User: The target is dihydrodipicolinate reductase from Rhodobacterales: MCPKTNRFPPTVNAMSVPMALVLVMSLATPCWAQGTQNIRTRDEFLALVEGARLSTLGMVMRIRGDGSITGRAFGTPLRGTWDWSDTYFCSALRFGGRNHARNCQTVMVISHTLRMTEDEGRGLFTDFWLRR

The starting antibody Fv, numbered sequentially along each chain: VH: EVQLVQSGGDLVQPGGSLRLSCAVSGFTLSNYFMTWVRQAPGRGLEWVSLIAPKDIKLYADSVKGRFTISRDNSKNTLYLQMNSLRVEDTAVYYCARAEGPIGDGAREEYWGQGTLVTVSS VL: DIQMTQSPSALSASVGDRVTITCQASQDVDNFLNWYQQKPGKAPKLLIYDASNLATGVPSRFSGGGSGTDFTFTISSLQPEDIATYYCHQLDDSKFTFGQGTKVELK

Co-folded model of the target and the binder:
């Protein structure tokens, strides 16, 4: 049984680690690293979100492999487009009569939630529950 | 640890204005949904307003056009500006960190202590 | 607006009794429904989130169920400290409405 922790492990950039080191680290993965994962590729992202509803307070959306986003936000229709660029989820949304310009976000799984952090990880984050 | 400390409640005349404050500590205000909920004396809970990340603001129909939710991130403080007050706005007002997804599956919700607003001539 | 109707408005029960409160939504709210406990002079306390999940530190005698429009809240064995008013609260629509409340008293 893993103890819960309020702290994430120190940032380790897995993209710079050789494949053999990644396999060794996987065999020795400490309990506190379970339930957190940076999503770095389009295929990882789609495996996670395709067919799921992403929901938070007043907002629900579906992200599809064709680059479309549909849903509801605060009682109004939500529409959008997305693409994957480098290690980022980049989306543009429209809801509530307003356009929300394309922003590239880091994607992290934290236990059973998906955290999207704006401005390539430097901005505000939004946590989504993944519901199937 | 996490605290929401409210202030600004008062007795005001109909048509008057009042600003409620909710000073938070133990978390970064701008990352969370924040809400105002009120309770008239002897009555049930009534949702008033919510502010989401990216400053998306929602209001109950009964207060829309009269109340404005806002926050000052440098002061870590949530506000409710109440204008054109009516007798039916008399209530204890609560601020809260609204519940939403939390990374490890644990759910915790935090409420202020409440502040009384009385609208009376 | 989504109307939330609780039943009953009040009830009396003895220590150890099973208490059931229902909440009906005027529209499908999926499972975006919370249950709150409020004691006089205190802020509300979250007990159940997303219809059926216990909030942190909430005793296991509390439970919730349902989805869509029909929801139940149950105290399996009423304790003296459970005397309070209970509210359902929907979080699906842009007007996050509460039920009218159910006052639970000792018989």
């Amino acid at each position: 049984m893993c103890p819960k922790t309020n702290r994430f492990p120190p940032t380790v950039n897995a993209m710079s680690v050789p494949m053999a080191l990644v396999l060794v680290m996987s065999l020795a993965t400490p309990c506190w690293a379970q339930g957190t994962q940076n999503i770095r590729t389009r295929d990882e992202f789609l495996a996670l979100v395709e067919g799921a509803r992403l929901s938070t307070l007043g907002m629900v959306m579906r992200i599809r492999g064709d680059g479309s986003i549909t849903g509801r936000a605060f009682g109004t229709p939500l529409r959008g487009t997305w693409d994957w660029s480098d290690t980022y989820f980049c989306s543009a949304l429209r809801f509530g009569g307003r356009n929300h310009a394309r922003n590239c976000q880091t994607v992290m799984v934290i236990s059973h939630t998906l955290r999207m952090t704006e401005d390539e990880g430097r901005g505000l984050f939004t946590d989504f529950w993944l519901r199937r | 640890e996490v605290q929401l400390v409210q202030s600004g409640g008062d007795l005001v005349q109909p048509g008057g204005s009042l600003r409620l404050s909710c000073a938070v500590s133990g978390f970064t205000l701008s990352n969370y949904f924040m809400t105002w909920v009120r309770q008239a004396p002897g009555r049930g809970l009534e949702w008033v307003s919510l502010i989401a990340p990216k400053d998306i603001k929602l209001y109950a129909d009964s207060v829309k056009g009269r109340f404005t939710i806002s926050r000052d991130n440098s002061k870590n403080t949530l506000y409710l500006q109440m204008n054109s007050l009516r007798v039916e706005d008399t209530a204890v007002y609560y601020c809260a960190r609204a519940e939403g997804p939390i990374g490890d599956g644990a759910r915790e919700e935090y409420w202020g202590q409440g502040t009384l607003v009385t609208v009376s001539s | 607006d989504i109307q939330m109707t609780q039943s009953p408005s009040a009830l009396s029960a003895s220590v150890g009794d099973r208490v059931t409160i229902t909440c009906q939504a005027s529209q499908d709210v999926d499972n975006f429904l919370n249950w709150y406990q409020q004691k006089p002079g205190k802020a509300p306390k979250l007990l159940i989130y997303d219809a059926s999940n216990l909030a942190t530190g909430v005793p296991s005698r509390f439970s919730g169920g349902g989805s869509g429009t029909d929801f139940t809240f149950t105290i399996s064995s009423l304790q003296p400290e459970d005397i309070a008013t209970y509210y359902c609260h929907q979080l699906d629509d842009s007007k996050f409405t509460f039920g009218q409340g159910t006052k639970v008293e000792l018989k």

Model: All structures and outcomes here reflect how a computational model sees the interface, and none is a laboratory measurement.

User: What happens with heavy-chain L50E and light-chain F32L?

Model: The variant ranks lower, with no reliable pose. In the starting design, CDR-H2 Leu50 grazes target Leu57, and CDR-L1 Phe32 rests against target Ser55 and Arg131. A charge beside leucine or the loss of the ring could be responsible.

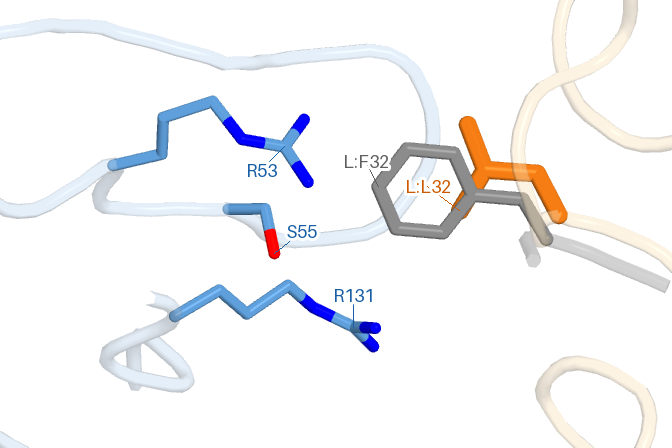
Light-chain F32L on the earlier pose near target Arg53, Ser55 and Arg131, with the old side chain gray, the new orange and the target blue. Only one of the repeated predictions is pictured each time, with dashes for its possible hydrogen bonds; the description keeps to bonds found in a majority of the models.

User: And heavy-chain K54V/A98F?

Model: The modelled interaction weakens, and the binding position is uncertain. Valine cannot keep the salt bridge from CDR-H2 Lys54 to target Glu118, while phenylalanine may crowd the spot where CDR-H3 Ala98 skims target Leu57.

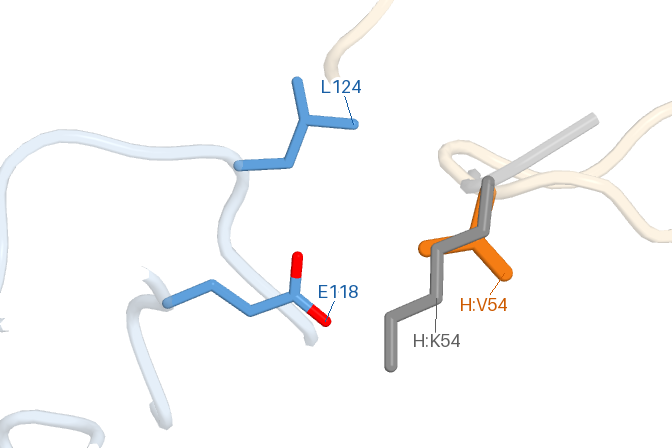
Heavy-chain K54V on the earlier pose, near target Glu118 and Leu124.

User: What about heavy-chain F33W with light-chain F32Y/D92P?

Model: This ranks lower, without a dependable pose. Tryptophan enlarges CDR-H1 Phe33, which lies against target Thr56, Leu57 and Phe74. Tyrosine adds a hydroxyl to light-chain Phe32, and proline removes the salt bridge from CDR-L3 Asp92 to target Arg72. Their effects cannot be separated.

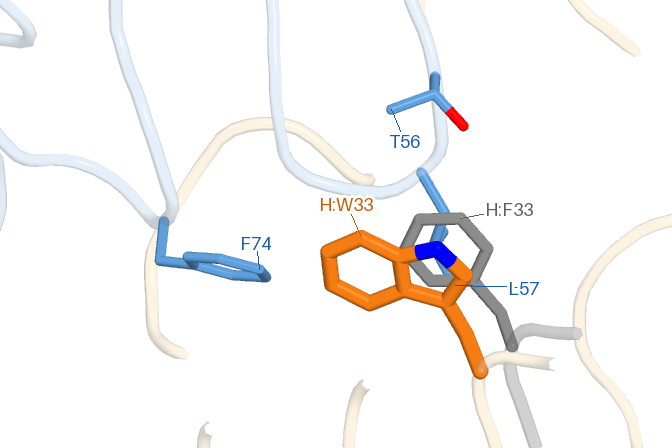
Heavy-chain F33W beside target Thr56, Leu57 and Phe74.

User: Heavy-chain G103S with light-chain D93K?

Model: The ranking is essentially unchanged, so the starting design remains the incumbent. CDR-H3 Ser103, like the glycine, only brushes target Ile110. CDR-L3 Lys93 brings a like charge near target Arg72, perhaps offset by new packing elsewhere on target Leu57 and Trp129.

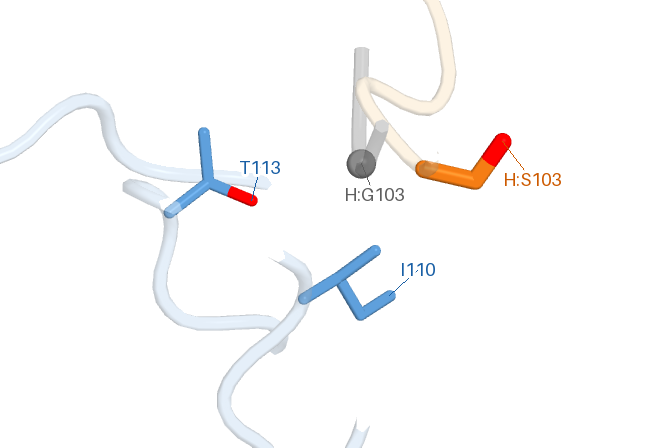
Heavy-chain G103S near target Ile110 and Thr113.

User: How does heavy-chain S30T/A52L/G100T fare?

Model: It ranks higher and becomes the incumbent. In CDR-H2, Leu52 packs against target Phe74, which alanine hardly reached, plausibly burying more nonpolar surface. CDR-H1 Thr30 still only grazes target Leu124, and CDR-H3 Thr100 has no lasting contact, though either could contribute through loop shape.

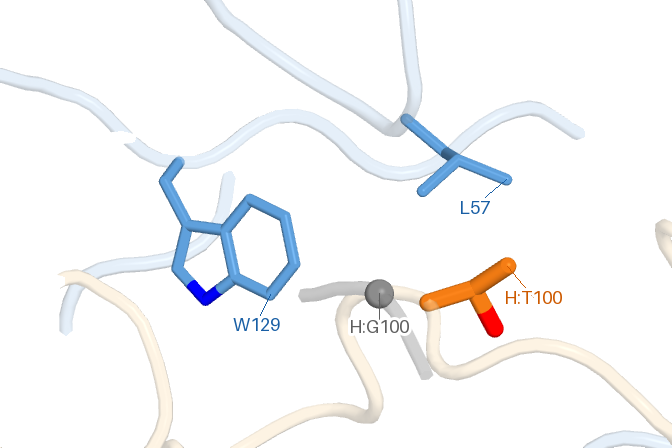
Heavy-chain G100T near target Leu57 and Trp129.

User: Heavy-chain I102V with light-chain D92F?

Model: The modelled interaction gets much stronger, and both substitutions carry forward. Light-chain Phe92 trades the salt bridge for packing on target Arg72, a natural partner for an aromatic ring, and gains a backbone hydrogen bond with target Gly75. In CDR-H3, Ile102 only skimmed target Asp127, whereas the Val102 backbone bonds to target Thr113. That loop also reaches target Asn6, so either substitution may contribute.

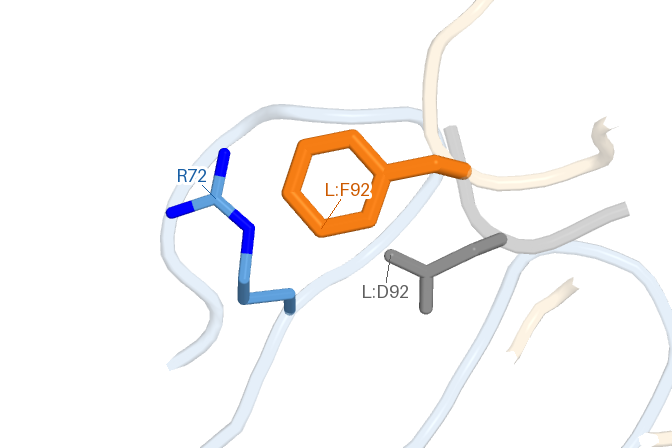
Light-chain D92F beside target Arg72.

User: Heavy-chain T30V with light-chain F96N?

Model: This ranks far lower. Heavy-chain Val30 grazes target Leu124 as threonine does. CDR-L3 Phe96, however, covers target Leu57 and Phe74, and the small, polar asparagine loses both, which is the likelier cause.

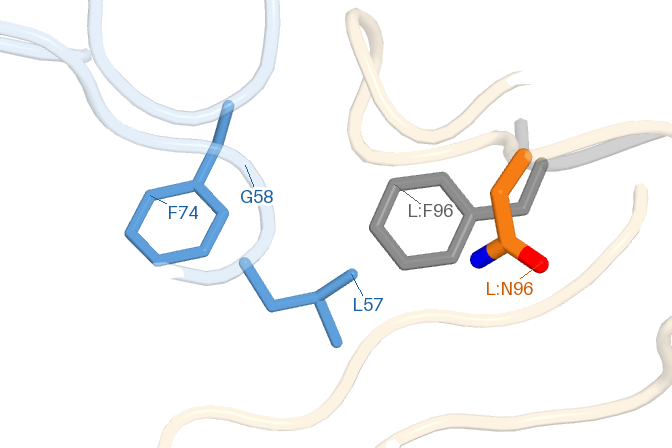
Light-chain F96N near target Leu57, Gly58 and Phe74.

User: What does heavy-chain P101N with light-chain S94W do?

Model: It greatly weakens the modelled interaction and leaves the pose unresolved. CDR-H3 Pro101 sits against target Phe128 and Trp129, and asparagine lacks its rigid, nonpolar ring. CDR-L3 Ser94 shares a backbone hydrogen bond with target Phe74, which a bulky tryptophan might disturb.

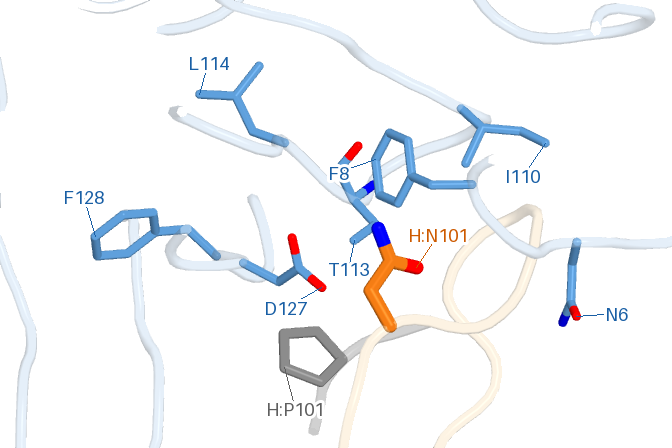
Heavy-chain P101N on the earlier pose, with target residues including Thr113, Asp127 and Phe128.

User: Heavy-chain D104Y with light-chain F96L?

Model: The variant falls far below the incumbent. CDR-H3 Tyr104 packs on target Ile110 but gives up the aspartate's contact with target Asn6 and backbone bond to target Ser111. Light-chain Leu96 loses target Leu57 and Phe74, suggesting that a smaller hydrophobic side chain cannot replace the ring.

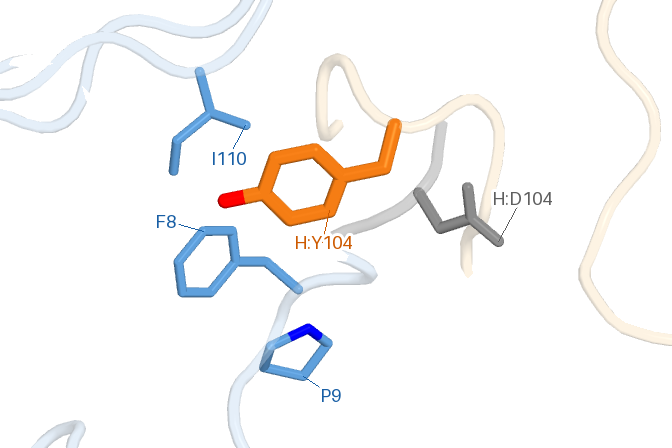
Heavy-chain D104Y near target Phe8, Pro9 and Ile110, with the old binder on the new pose.

User: And light-chain Y49K/F92K?

Model: The modelled interaction is much weaker. Framework Lys49 loses the tyrosine's slight touch on target Trp129. Lys92 abandons target Arg72 and Gly75 and merely brushes target Gly58, possibly because lysine and arginine repel.

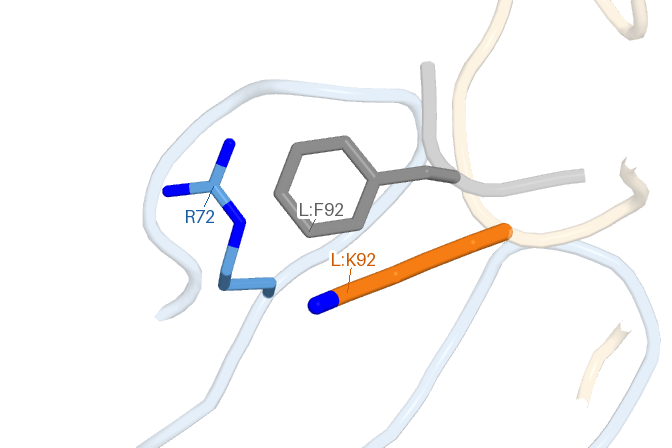
Light-chain F92K near target Arg72.

User: Heavy-chain Y110F with light-chain S52Y/F96S?

Model: It ranks much lower, with no trustworthy placement. Neither CDR-H3 Tyr110 nor CDR-L2 Ser52 holds the target in the incumbent, so suspicion falls on serine replacing the light-chain Phe96 ring over target Leu57 and Phe74.

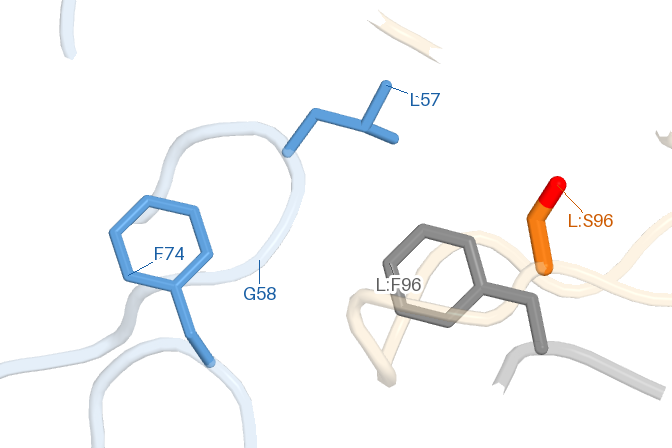
Light-chain F96S near target Leu57, Gly58 and Phe74.

User: What about heavy-chain T30Y/L52D/G103L?

Model: The modelled interaction gets weaker. Tyr30 drifts off target Leu124, and Asp52 loses target Phe74, whose ring is a poor partner for a carboxylate. Leu103 packs on target Ile110, Thr113 and Arg115, but the glycine's backbone bonds to target Asn6 and Thr113 disappear. The added packing apparently does not cover these losses.

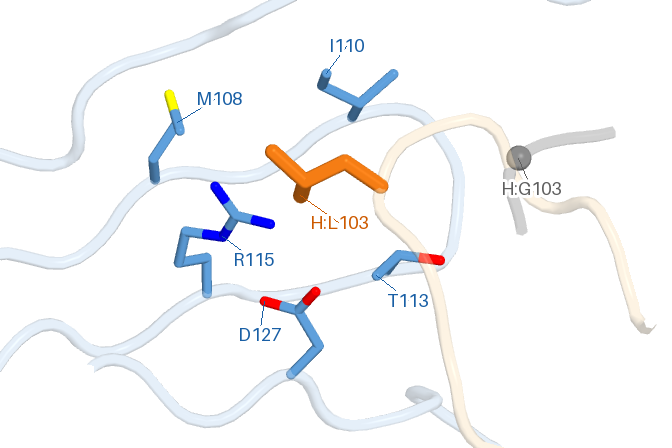
Heavy-chain G103L near target Ile110, Thr113 and Arg115, with the old binder on the new pose.

User: Heavy-chain E99L/V102N?

Model: This ranks higher and takes over as incumbent. In CDR-H3, Glu99 lay against target Leu57; Leu99 instead meets target Trp129, while heavy-chain Thr100 picks up Leu57. Asn102 exchanges the bond to target Thr113 for packing on target Phe125 and Asp127 and a hydrogen bond to the Asp127 backbone. Leucine suits an aromatic surface and an amide suits exposed backbone, so both may help.

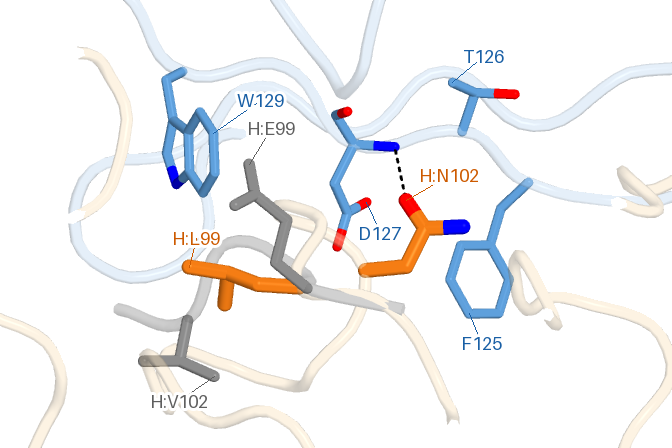
Heavy-chain E99L/V102N near target Phe125, Thr126, Asp127 and Trp129, with the old binder on the new pose.

User: Heavy-chain F33Y with light-chain D93S?

Model: The modelled interaction holds about level, and the incumbent stays. Heavy-chain Tyr33 keeps a ring on target Leu57, and light-chain Ser93, like aspartate, only skims target Phe74 and Gly75. Both substitutions seem tolerated.

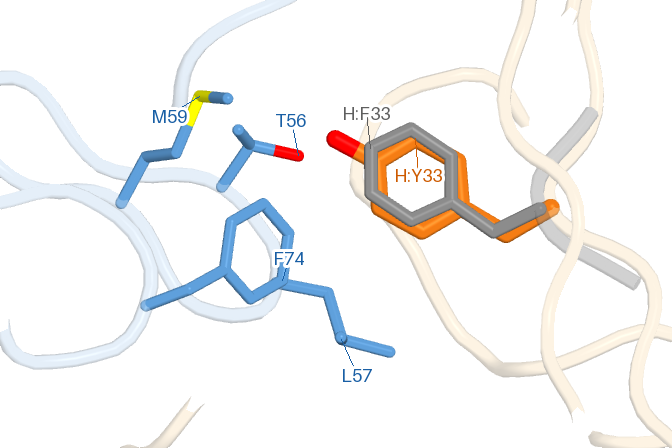
Heavy-chain F33Y near target Thr56, Leu57, Met59 and Phe74.

User: Heavy-chain P101S with light-chain D93F?

Model: That ranks far lower. Heavy-chain Ser101 keeps proline's packing on target Asp127, Phe128 and Trp129, and hydrogen-bonds to target Thr56 and the Asp127 backbone. Light-chain Phe93 now rests on target Gly75. These contacts do not explain the drop, though losing proline's rigidity might.

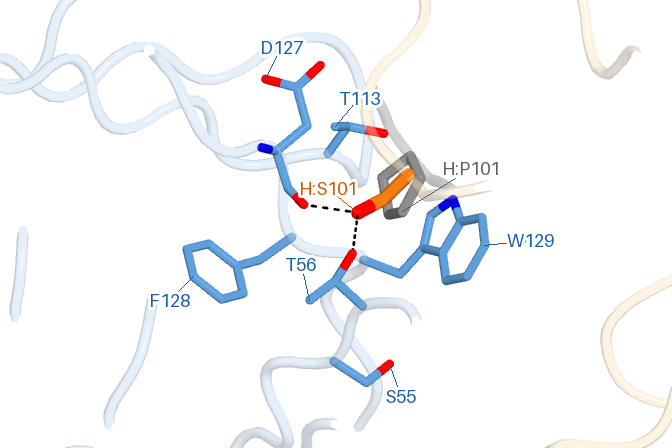
Heavy-chain P101S with target residues including Thr56, Asp127, Phe128 and Trp129.

User: Heavy-chain D104Q with light-chain L91F/S94L?

Model: The modelled interaction weakens sharply, and no convincing pose emerges. Heavy-chain Asp104 has no stable contact in the incumbent. In CDR-L3, Leu91 packs on target Leu57 and Ser94 grazes target Phe74, so enlarging both may overcrowd that patch.

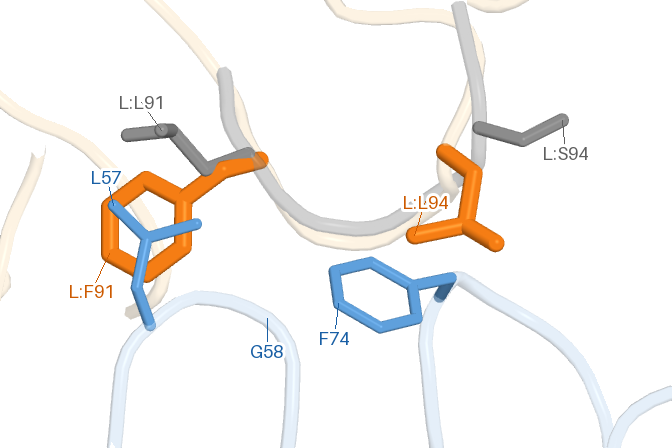
Light-chain L91F/S94L on the earlier pose, near target Leu57, Gly58 and Phe74.

User: Heavy-chain F33M/P101R with light-chain F92Y?

Model: It ranks far below the incumbent. Heavy-chain Met33 retains target Leu57, but Arg101 keeps only target Asp127 and Trp129, losing Thr56 and Phe128. Light-chain Tyr92 lets go of target Arg72 and Gly75 despite keeping a ring. Either loss could matter.

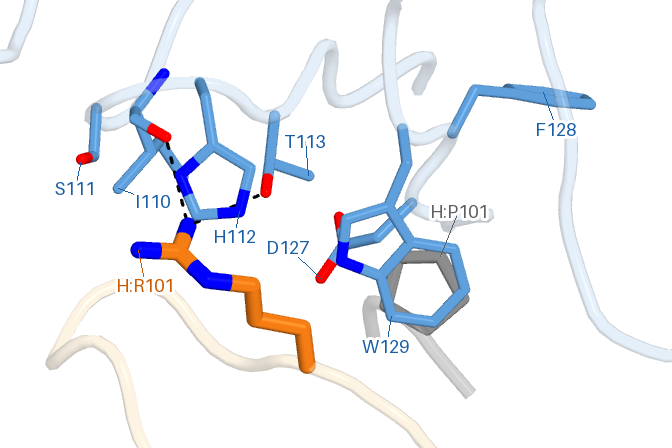
Heavy-chain P101R with target residues including Thr113, Asp127, Phe128 and Trp129.

User: Which design is best overall, and what does this target want?

Model: The best carries heavy-chain S30T/A52L/E99L/G100T/I102N and light-chain D92F. It ranks far higher than the start, with moderate confidence in its predicted interface: VH: EVQLVQSGGDLVQPGGSLRLSCAVSGFTLTNYFMTWVRQAPGRGLEWVSLILPKDIKLYADSVKGRFTISRDNSKNTLYLQMNSLRVEDTAVYYCARALTPNGDGAREEYWGQGTLVTVSS VL: DIQMTQSPSALSASVGDRVTITCQASQDVDNFLNWYQQKPGKAPKLLIYDASNLATGVPSRFSGGGSGTDFTFTISSLQPEDIATYYCHQLFDSKFTFGQGTKVELK

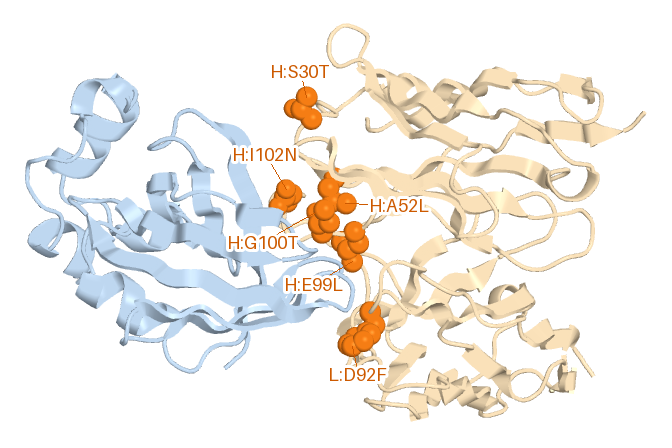
The final complex, with the target pale blue, the binder pale orange and side chains differing from the start as orange spheres.

The predictions favor nonpolar cover over target Leu57 and Phe74, supplied by light-chain Leu91 and Phe96 and heavy-chain Leu52, Leu58 and Phe33, where tyrosine also fits. Along the target strand from Phe125 to Trp129, they favor heavy-chain Leu99, a rigid Pro101 and a hydrogen-bonding Asn102. Target Arg72 is best matched by light-chain Phe92, and salt bridges persist from heavy-chain Lys54 to target Glu118 and from light-chain Asp30 to target Arg53.

The predictions argue most consistently against replacing light-chain Phe96 or heavy-chain Pro101, since every such variant ranks far lower. They also discourage acidic side chains at heavy-chain 50 and 52, lysine or tyrosine at light-chain 92, and extra bulk at light-chain 91 and 94. Because substitutions always come in groups, each of these preferences is an inference.